# Design review: a minibinder against a Hyphomicrobiales response regulator

The target is a response regulator from Hyphomicrobiales.

Target sequence: MAVFVIEDDEAVRDALVILLSQFGHQVSGYPDAESFLTDVLPGEDDVVLIDLGLPGLPGNQLLRWLNALAAPPRVVVISGQSQSAILDAMRDFSAVPVLRKPLTVGSLSAVL

Starting binder sequence: SSPYERYLQRKLKYYQTQHAFFAGFVREAEEEIAAAGVIDPKKEQLLAKLKEQRAKAGRMIAKVQRLLAAV

Predicted structure:
């Protein structure tokens, strides 16, 4: 099992990689969906943490791409947006956990 | 401002963001440990690692601030 962090803010991305590595996971960070998809084909045992506010391919579109795989990974969405913006962006994805920023050890641990 | 000065300002923001991130997790972990009232070595080890990351970011903030002051 590997954990992939897709987050455009370099400082936040690096901090998440460090934190999740302290939990004992194998963790890799990517600044956008394109770099992630160029480097990785995630499997069903993997976890992908996606920021909704990605540049280029939006996070909910990356989620749609991942769900179309033959053996989709588990996805967790991260957002700093308002509740209404999250509900709008996620209206087609009822079974996907959404963690609101600021993140906590408890919330991250519960979804991993 | 110069390209070097702008670079230093970007690095300052980077480390300030990391410091705030880890400071939040340290606060949460300290509250959890205090509420539990029992020593859990795994939670204490995680707290120590989070504090080290906060401290590392703090040292980098101080370094970048010294470099900015010398510009």
């Amino acid at each position: 099992m590997a954990v992939f962090v897709i987050e455009d803010d370099e400082a936040v991305r690096d901090a998440l990689v460090i934190l999740l590595s302290q939990f004992g996971h194998q963790v890799s960070g990517y600044p956008d969906a394109e770099s992630f998809l160029t480097d990785v084909l995630p499997g069903e045992d993997d976890v992908v943490l996606i920021d909704l506010g990605l540049p280029g391919l939006p996070g909910n579109q990356l989620l749609r791409w991942l769900n179309a795989l033959a053996a989709p990974p588990r996805v967790v969405v991260i957002s700093g947006q308002s509740q209404s913006a999250i509900l709008d962006a996620m209206r087609d994805f009822s079974a996907v956990p959404v963690l609101r920023k600021p993140l906590t050890v408890g919330s991250l641990s519960a979804v991993l | 401002s110069s390209p070097y000065e702008r670079y230093l300002q970007r690095k300052l923001k980077y480390y300030q963001t990391q410091h705030a991130f880890f400071a939040g997790f340290v606060r949460e972990a300290e509250e959890e440990i205090a509420a539990a009232g029992v020593i859990d070595p795994k939670k204490e080890q995680l707290l120590a690692k989070l504090k080290e990351q906060r401290a590392k970011a703090g040292r980098m903030i101080a370094k970048v601030q010294r470099l900015l002051a010398a510009v």

All structures and changes in binding described here are computed predictions, not measurements.

## Away from the interface

The first design carries Pro3Ala + Ile61Val, and its predicted affinity is about the same as that of the start. Neither binder position, one in each helix, makes steady contact with the target before or after, which probably explains the indifference. The starting design remains the current lead.

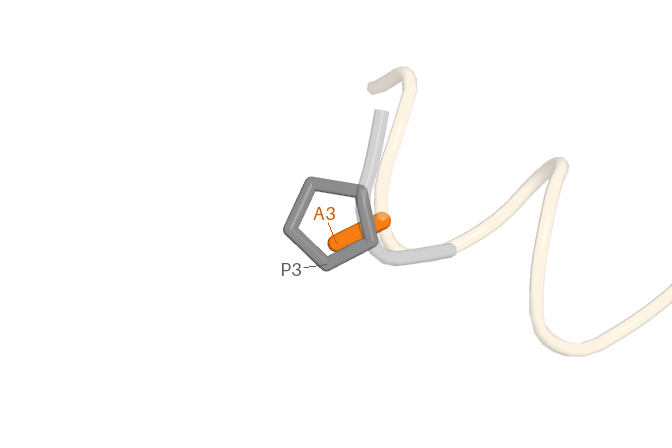
Pro3Ala, with the old side chain gray and the new one orange; target residues, blue in close-ups, are too distant to appear here. These views use one predicted model apiece and draw its polar contacts as dashes; some don't hold up in repeat predictions, and the text doesn't count them.

## Helix 2 opposite target Ile18 and Gln22

With Lys49Gln + Gln53Glu, predicted affinity is higher, and this design becomes the current lead. Binder position 49 still rests against target Gln22, and position 53 against Ile18, so the contacts do not explain the gain. The pair makes the binder more negative, which may matter, but neither swap can be credited separately.

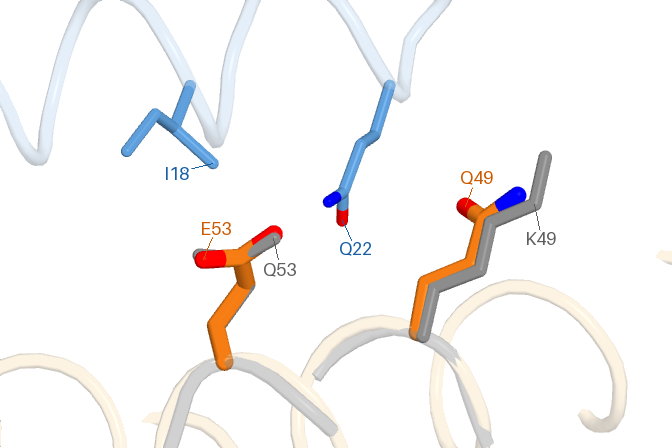
Lys49Gln + Gln53Glu beside target Ile18 and Gln22.

## Helix 1 opposite target Leu103 to Leu108

Glu28Ser raises predicted affinity and is carried forward. Binder Glu28 touches target Thr104 and Val105 and hydrogen-bonds to the Val105 backbone, whereas serine keeps just the Thr104 contact. Hydrogen bonds appear elsewhere, from binder Glu32 to the target's Gly106 backbone and from binder Gln49 to target Gln22. A smaller side chain may let its neighbours settle more favorably.

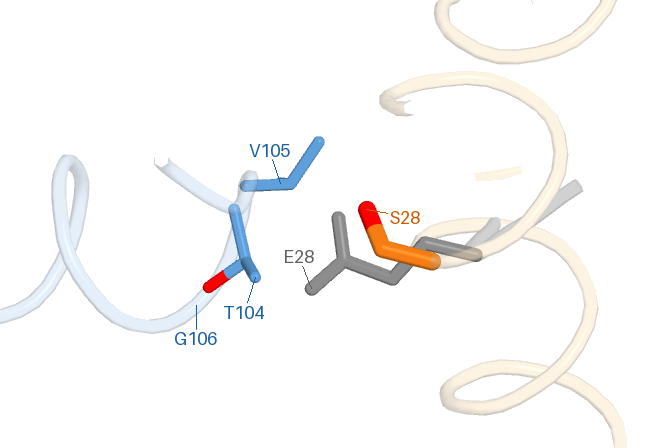
Glu28Ser with target Thr104, Val105 and Gly106.

For Phe25Asp + Glu32Met, predicted affinity is far lower. Binder Phe25 lies among target Leu19, Leu103, Thr104, Val105 and Leu108, of which aspartate reaches only Val105. Met32 trades the Gly106 hydrogen bond for contact with Val105, while binder Ser28 and Leu46 lose touch with Thr104 and Val105, respectively. Replacing a ring with a charge in a hydrophobic patch is a likely cost, though this design cannot separate the swaps.

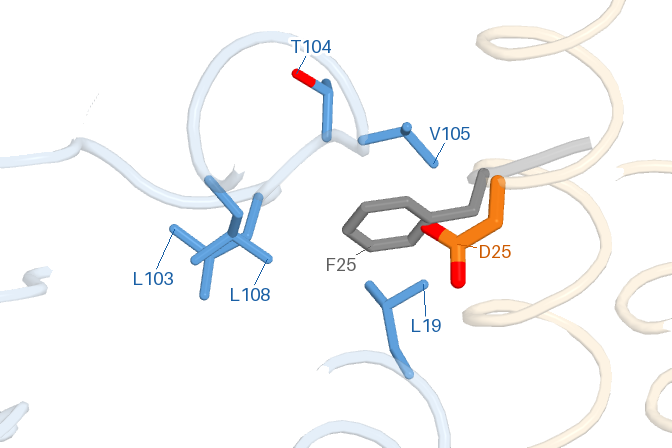
Phe25Asp amid target Leu19, Leu103, Thr104, Val105 and Leu108.

## Along the target helix from Ala11 to Ile18

Gln18Leu leaves predicted affinity about level, so the current lead keeps glutamine. Leucine retains the contact with target Ala11 and adds Ala15. Around it, binder Phe21 shifts from target Leu16 and Leu19 to Val12, binder Leu46 moves from Val105 to Gln22, and binder Ser28 gains a hydrogen bond to the Val105 backbone. These gains and losses may cancel.

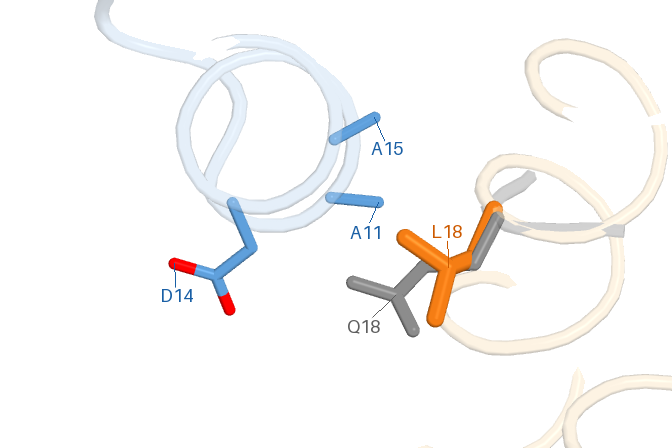
Gln18Leu near target Ala11, Asp14 and Ala15.

Glu53Val gives much lower predicted affinity. Valine touches target Ile18 just as glutamate does, and the visible loss is elsewhere, between binder Leu46 and target Val105. That hardly accounts for so large a drop. One possibility is that valine, branched close to the backbone, suits this helix less well than glutamate or glutamine.

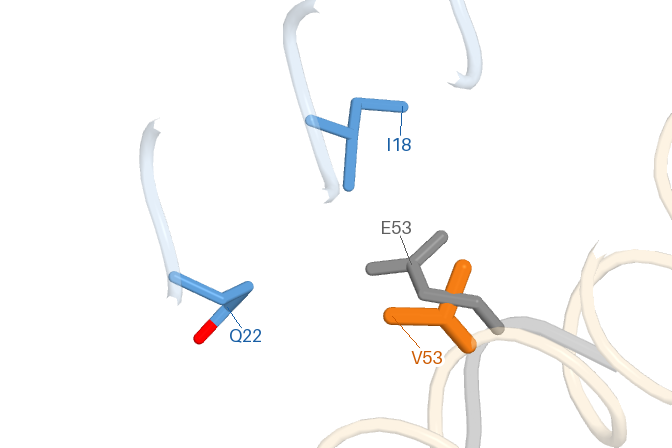
Glu53Val facing target Ile18 and Gln22.

## Beside target Thr104

When Ser28Leu is applied to the current lead, predicted affinity falls steeply. Leucine still meets target Thr104, but binder Glu32 loses its hydrogen bond to the Gly106 backbone. That bond is also absent with glutamate at 28, suggesting that larger side chains here hinder the binder's approach.

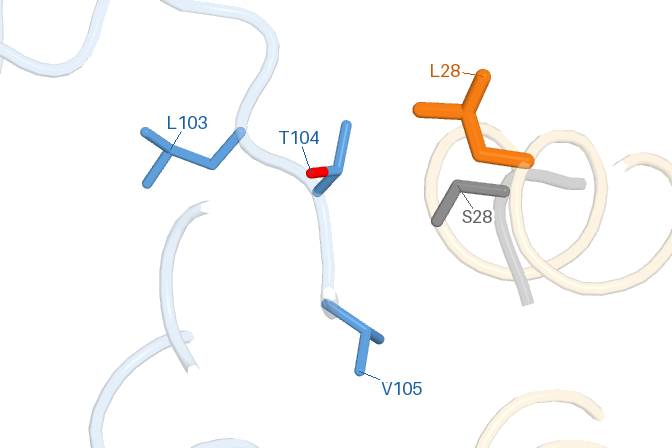
Ser28Leu next to target Leu103, Thr104 and Val105.

## The two ends of the target helix

Tyr14Phe lowers predicted affinity. The binder's ring still lies against target Glu10, Ala11 and Asp14, but without the hydroxyl it cannot hydrogen-bond to Asp14. Binder Gln18 picks up a bond to that aspartate, apparently without making up the difference.

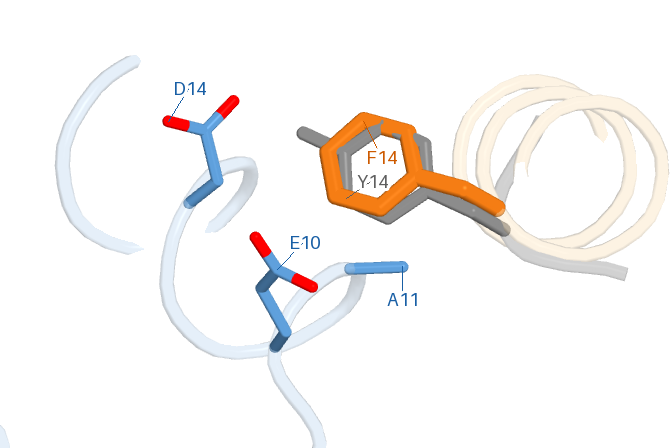
Tyr14Phe with target Glu10, Ala11 and Asp14.

With Leu46Met, predicted affinity is essentially unchanged, and leucine stays. Either binder side chain contacts target Phe23 and Val105, as suits two hydrophobic residues of similar size. The hydrogen bond from binder Gln49 to target Gln22 disappears at no evident cost.

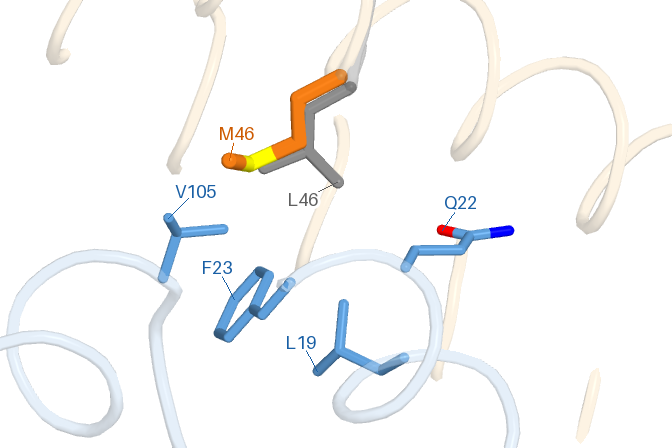
Leu46Met among target Leu19, Gln22, Phe23 and Val105.

The Tyr14Met design comes out far lower in predicted affinity. The modelling gives no reliable placement to compare with tyrosine's contacts at target Glu10, Ala11 and Asp14. Methionine lacks both ring and hydroxyl, and its larger penalty relative to phenylalanine suggests that each contributes.

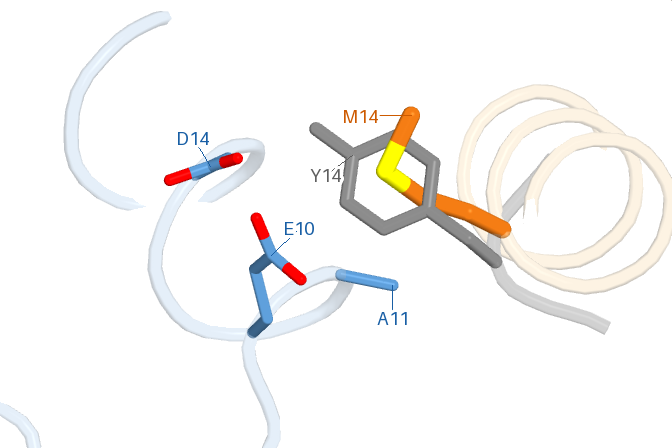
Tyr14Met shown with target Glu10, Ala11 and Asp14.

## The target backbone at Gly106

After Glu32Ser, predicted affinity is lower than the current lead's. Binder Glu32 accepts a hydrogen bond from the target's Gly106 backbone, while serine has no lasting contact with the target. Backbone NH groups near the start of a helix are good partners for a carboxylate, and serine is probably too short to reach.

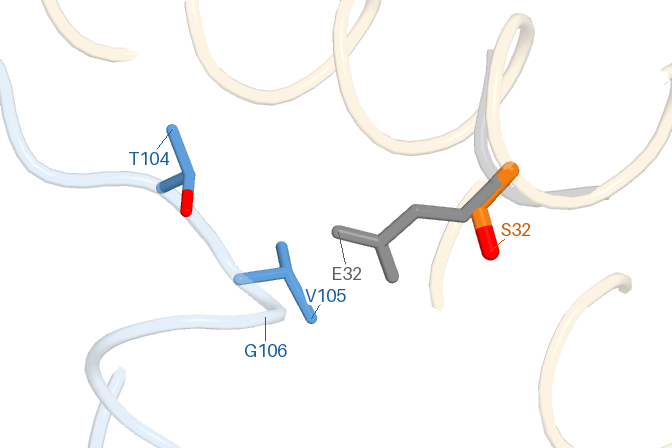
Glu32Ser opposite target Thr104, Val105 and Gly106.

## The central face, from target Ala15 to Phe23

Phe21Thr brings much higher predicted affinity and joins the current lead. Binder Phe21 spans target Ala15, Leu16 and Leu19, whereas threonine touches only Ala15. Binder Phe25 gains Ala15 and gives up Thr104, Leu46 moves from target Phe23 and Val105 to Leu19, and Ser28 hydrogen-bonds to the target's Val105 backbone. The rearrangement suggests that the bulky ring, despite its wider reach, keeps the surrounding residues from seating well.

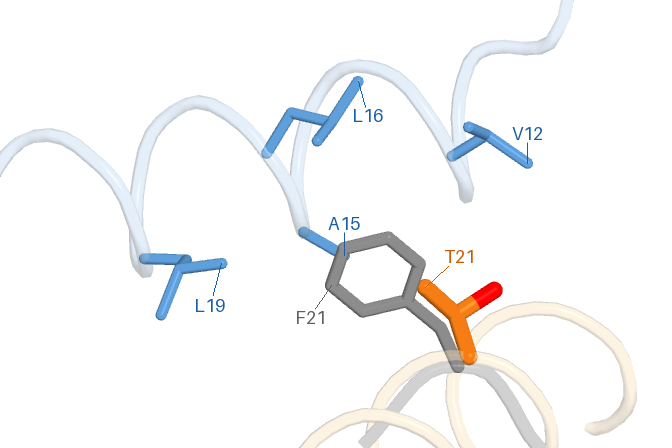
Phe21Thr against target Val12, Ala15, Leu16 and Leu19.

Gln49Ser makes no appreciable difference to predicted affinity and is not kept. The binder's glutamine leans on target Gln22, and serine hydrogen-bonds to it instead. Either neutral polar side chain seems an adequate partner for that amide.

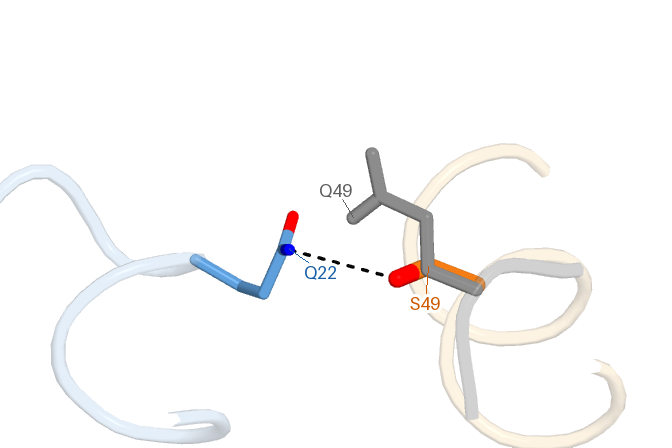
Gln49Ser beside target Gln22.

With Leu50Arg, predicted affinity drops sharply. Binder Leu50 sits against target Leu19, but the arginine design cannot be positioned with confidence, so its contacts are unknown. A long, charged side chain plausibly fits poorly on this hydrophobic surface.

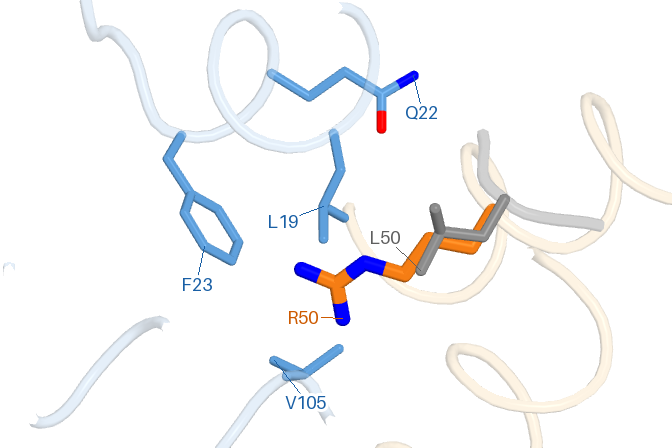
Leu50Arg near target Leu19, Gln22, Phe23 and Val105.

Gln18Leu, now made alongside Thr21, yields higher predicted affinity and enters the current lead. Leucine again extends the contact from target Ala11 to Ala15, and binder Leu46 regains target Phe23. A nonpolar side chain suits the alanines' methyl groups. The same swap is neutral with Phe21 present, perhaps because there it displaces the ring from its contacts.

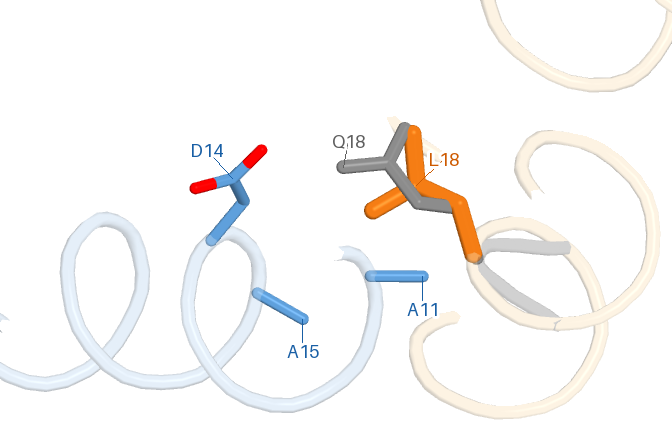
Gln18Leu in the Thr21 background, with target Ala11, Asp14 and Ala15.

## The patch between target Leu19 and Leu103

Phe25Trp holds predicted affinity roughly steady, and phenylalanine is retained. Both binder rings contact target Ala15, Leu19 and Val105. Tryptophan adds Leu16 and Thr104, loses Leu108, and hydrogen-bonds to the Leu103 backbone in place of resting against that residue. The patch appears to accept either aromatic.

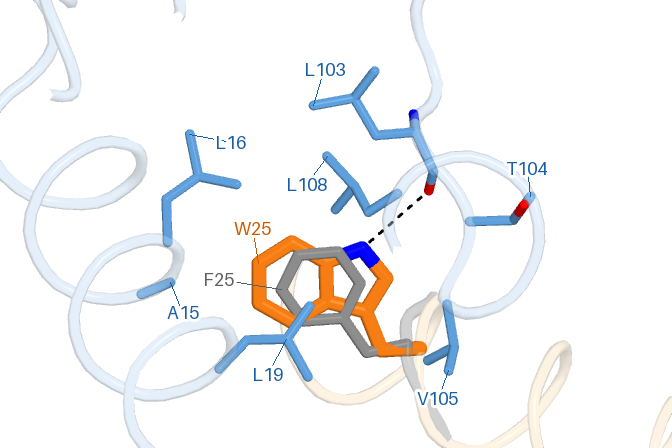
Phe25Trp surrounded by target Ala15, Leu16, Leu19, Leu103, Thr104, Val105 and Leu108.

## The whole interface

The best design overall carries Gln18Leu + Phe21Thr + Glu28Ser + Lys49Gln + Gln53Glu. Its predicted affinity is far higher than that of the start, and its interface is modelled with confidence.

Final binder sequence: SSPYERYLQRKLKYYQTLHATFAGFVRSAEEEIAAAGVIDPKKEQLLAQLKEERAKAGRMIAKVQRLLAAV

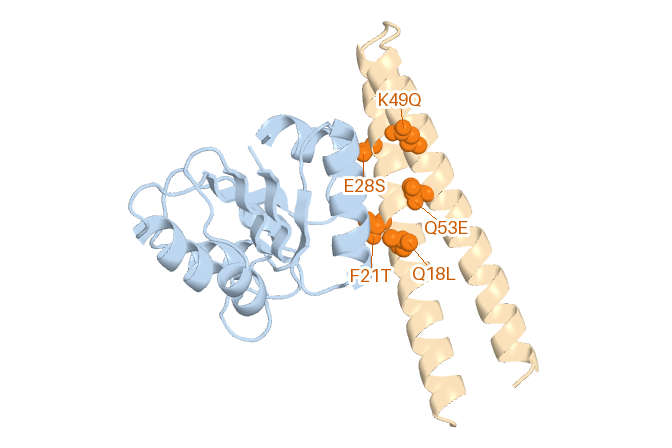
The final complex, with the target pale blue, the binder pale orange and side chains that differ from the start as orange spheres.

The predictions favor a hydrophobic centre with polar contacts at its edges. On binder helix 1, that means tyrosine at 14 to bond with target Asp14, and phenylalanine or tryptophan at 25 against target Leu19 and Val105. Small side chains do best at 21 and 28: threonine over target Ala15 and serine beside Thr104. Leucine at 18 helps once Thr21 is present. Glutamate is preferred to serine at 32, although its Gly106 bond is not among the final design's steady contacts.

On binder helix 2, they favor leucine at 50 against target Leu19 and accept leucine or methionine at 46. Gln49 and Glu53 are supported as a pair, with serine an equal alternative at 49.

The predictions argue against giving up the hydroxyl or ring at 14, bulk at 21 or 28, arginine at 50 and valine at 53. Aspartate at 25 is probably also best avoided, though it is tested only together with Glu32Met.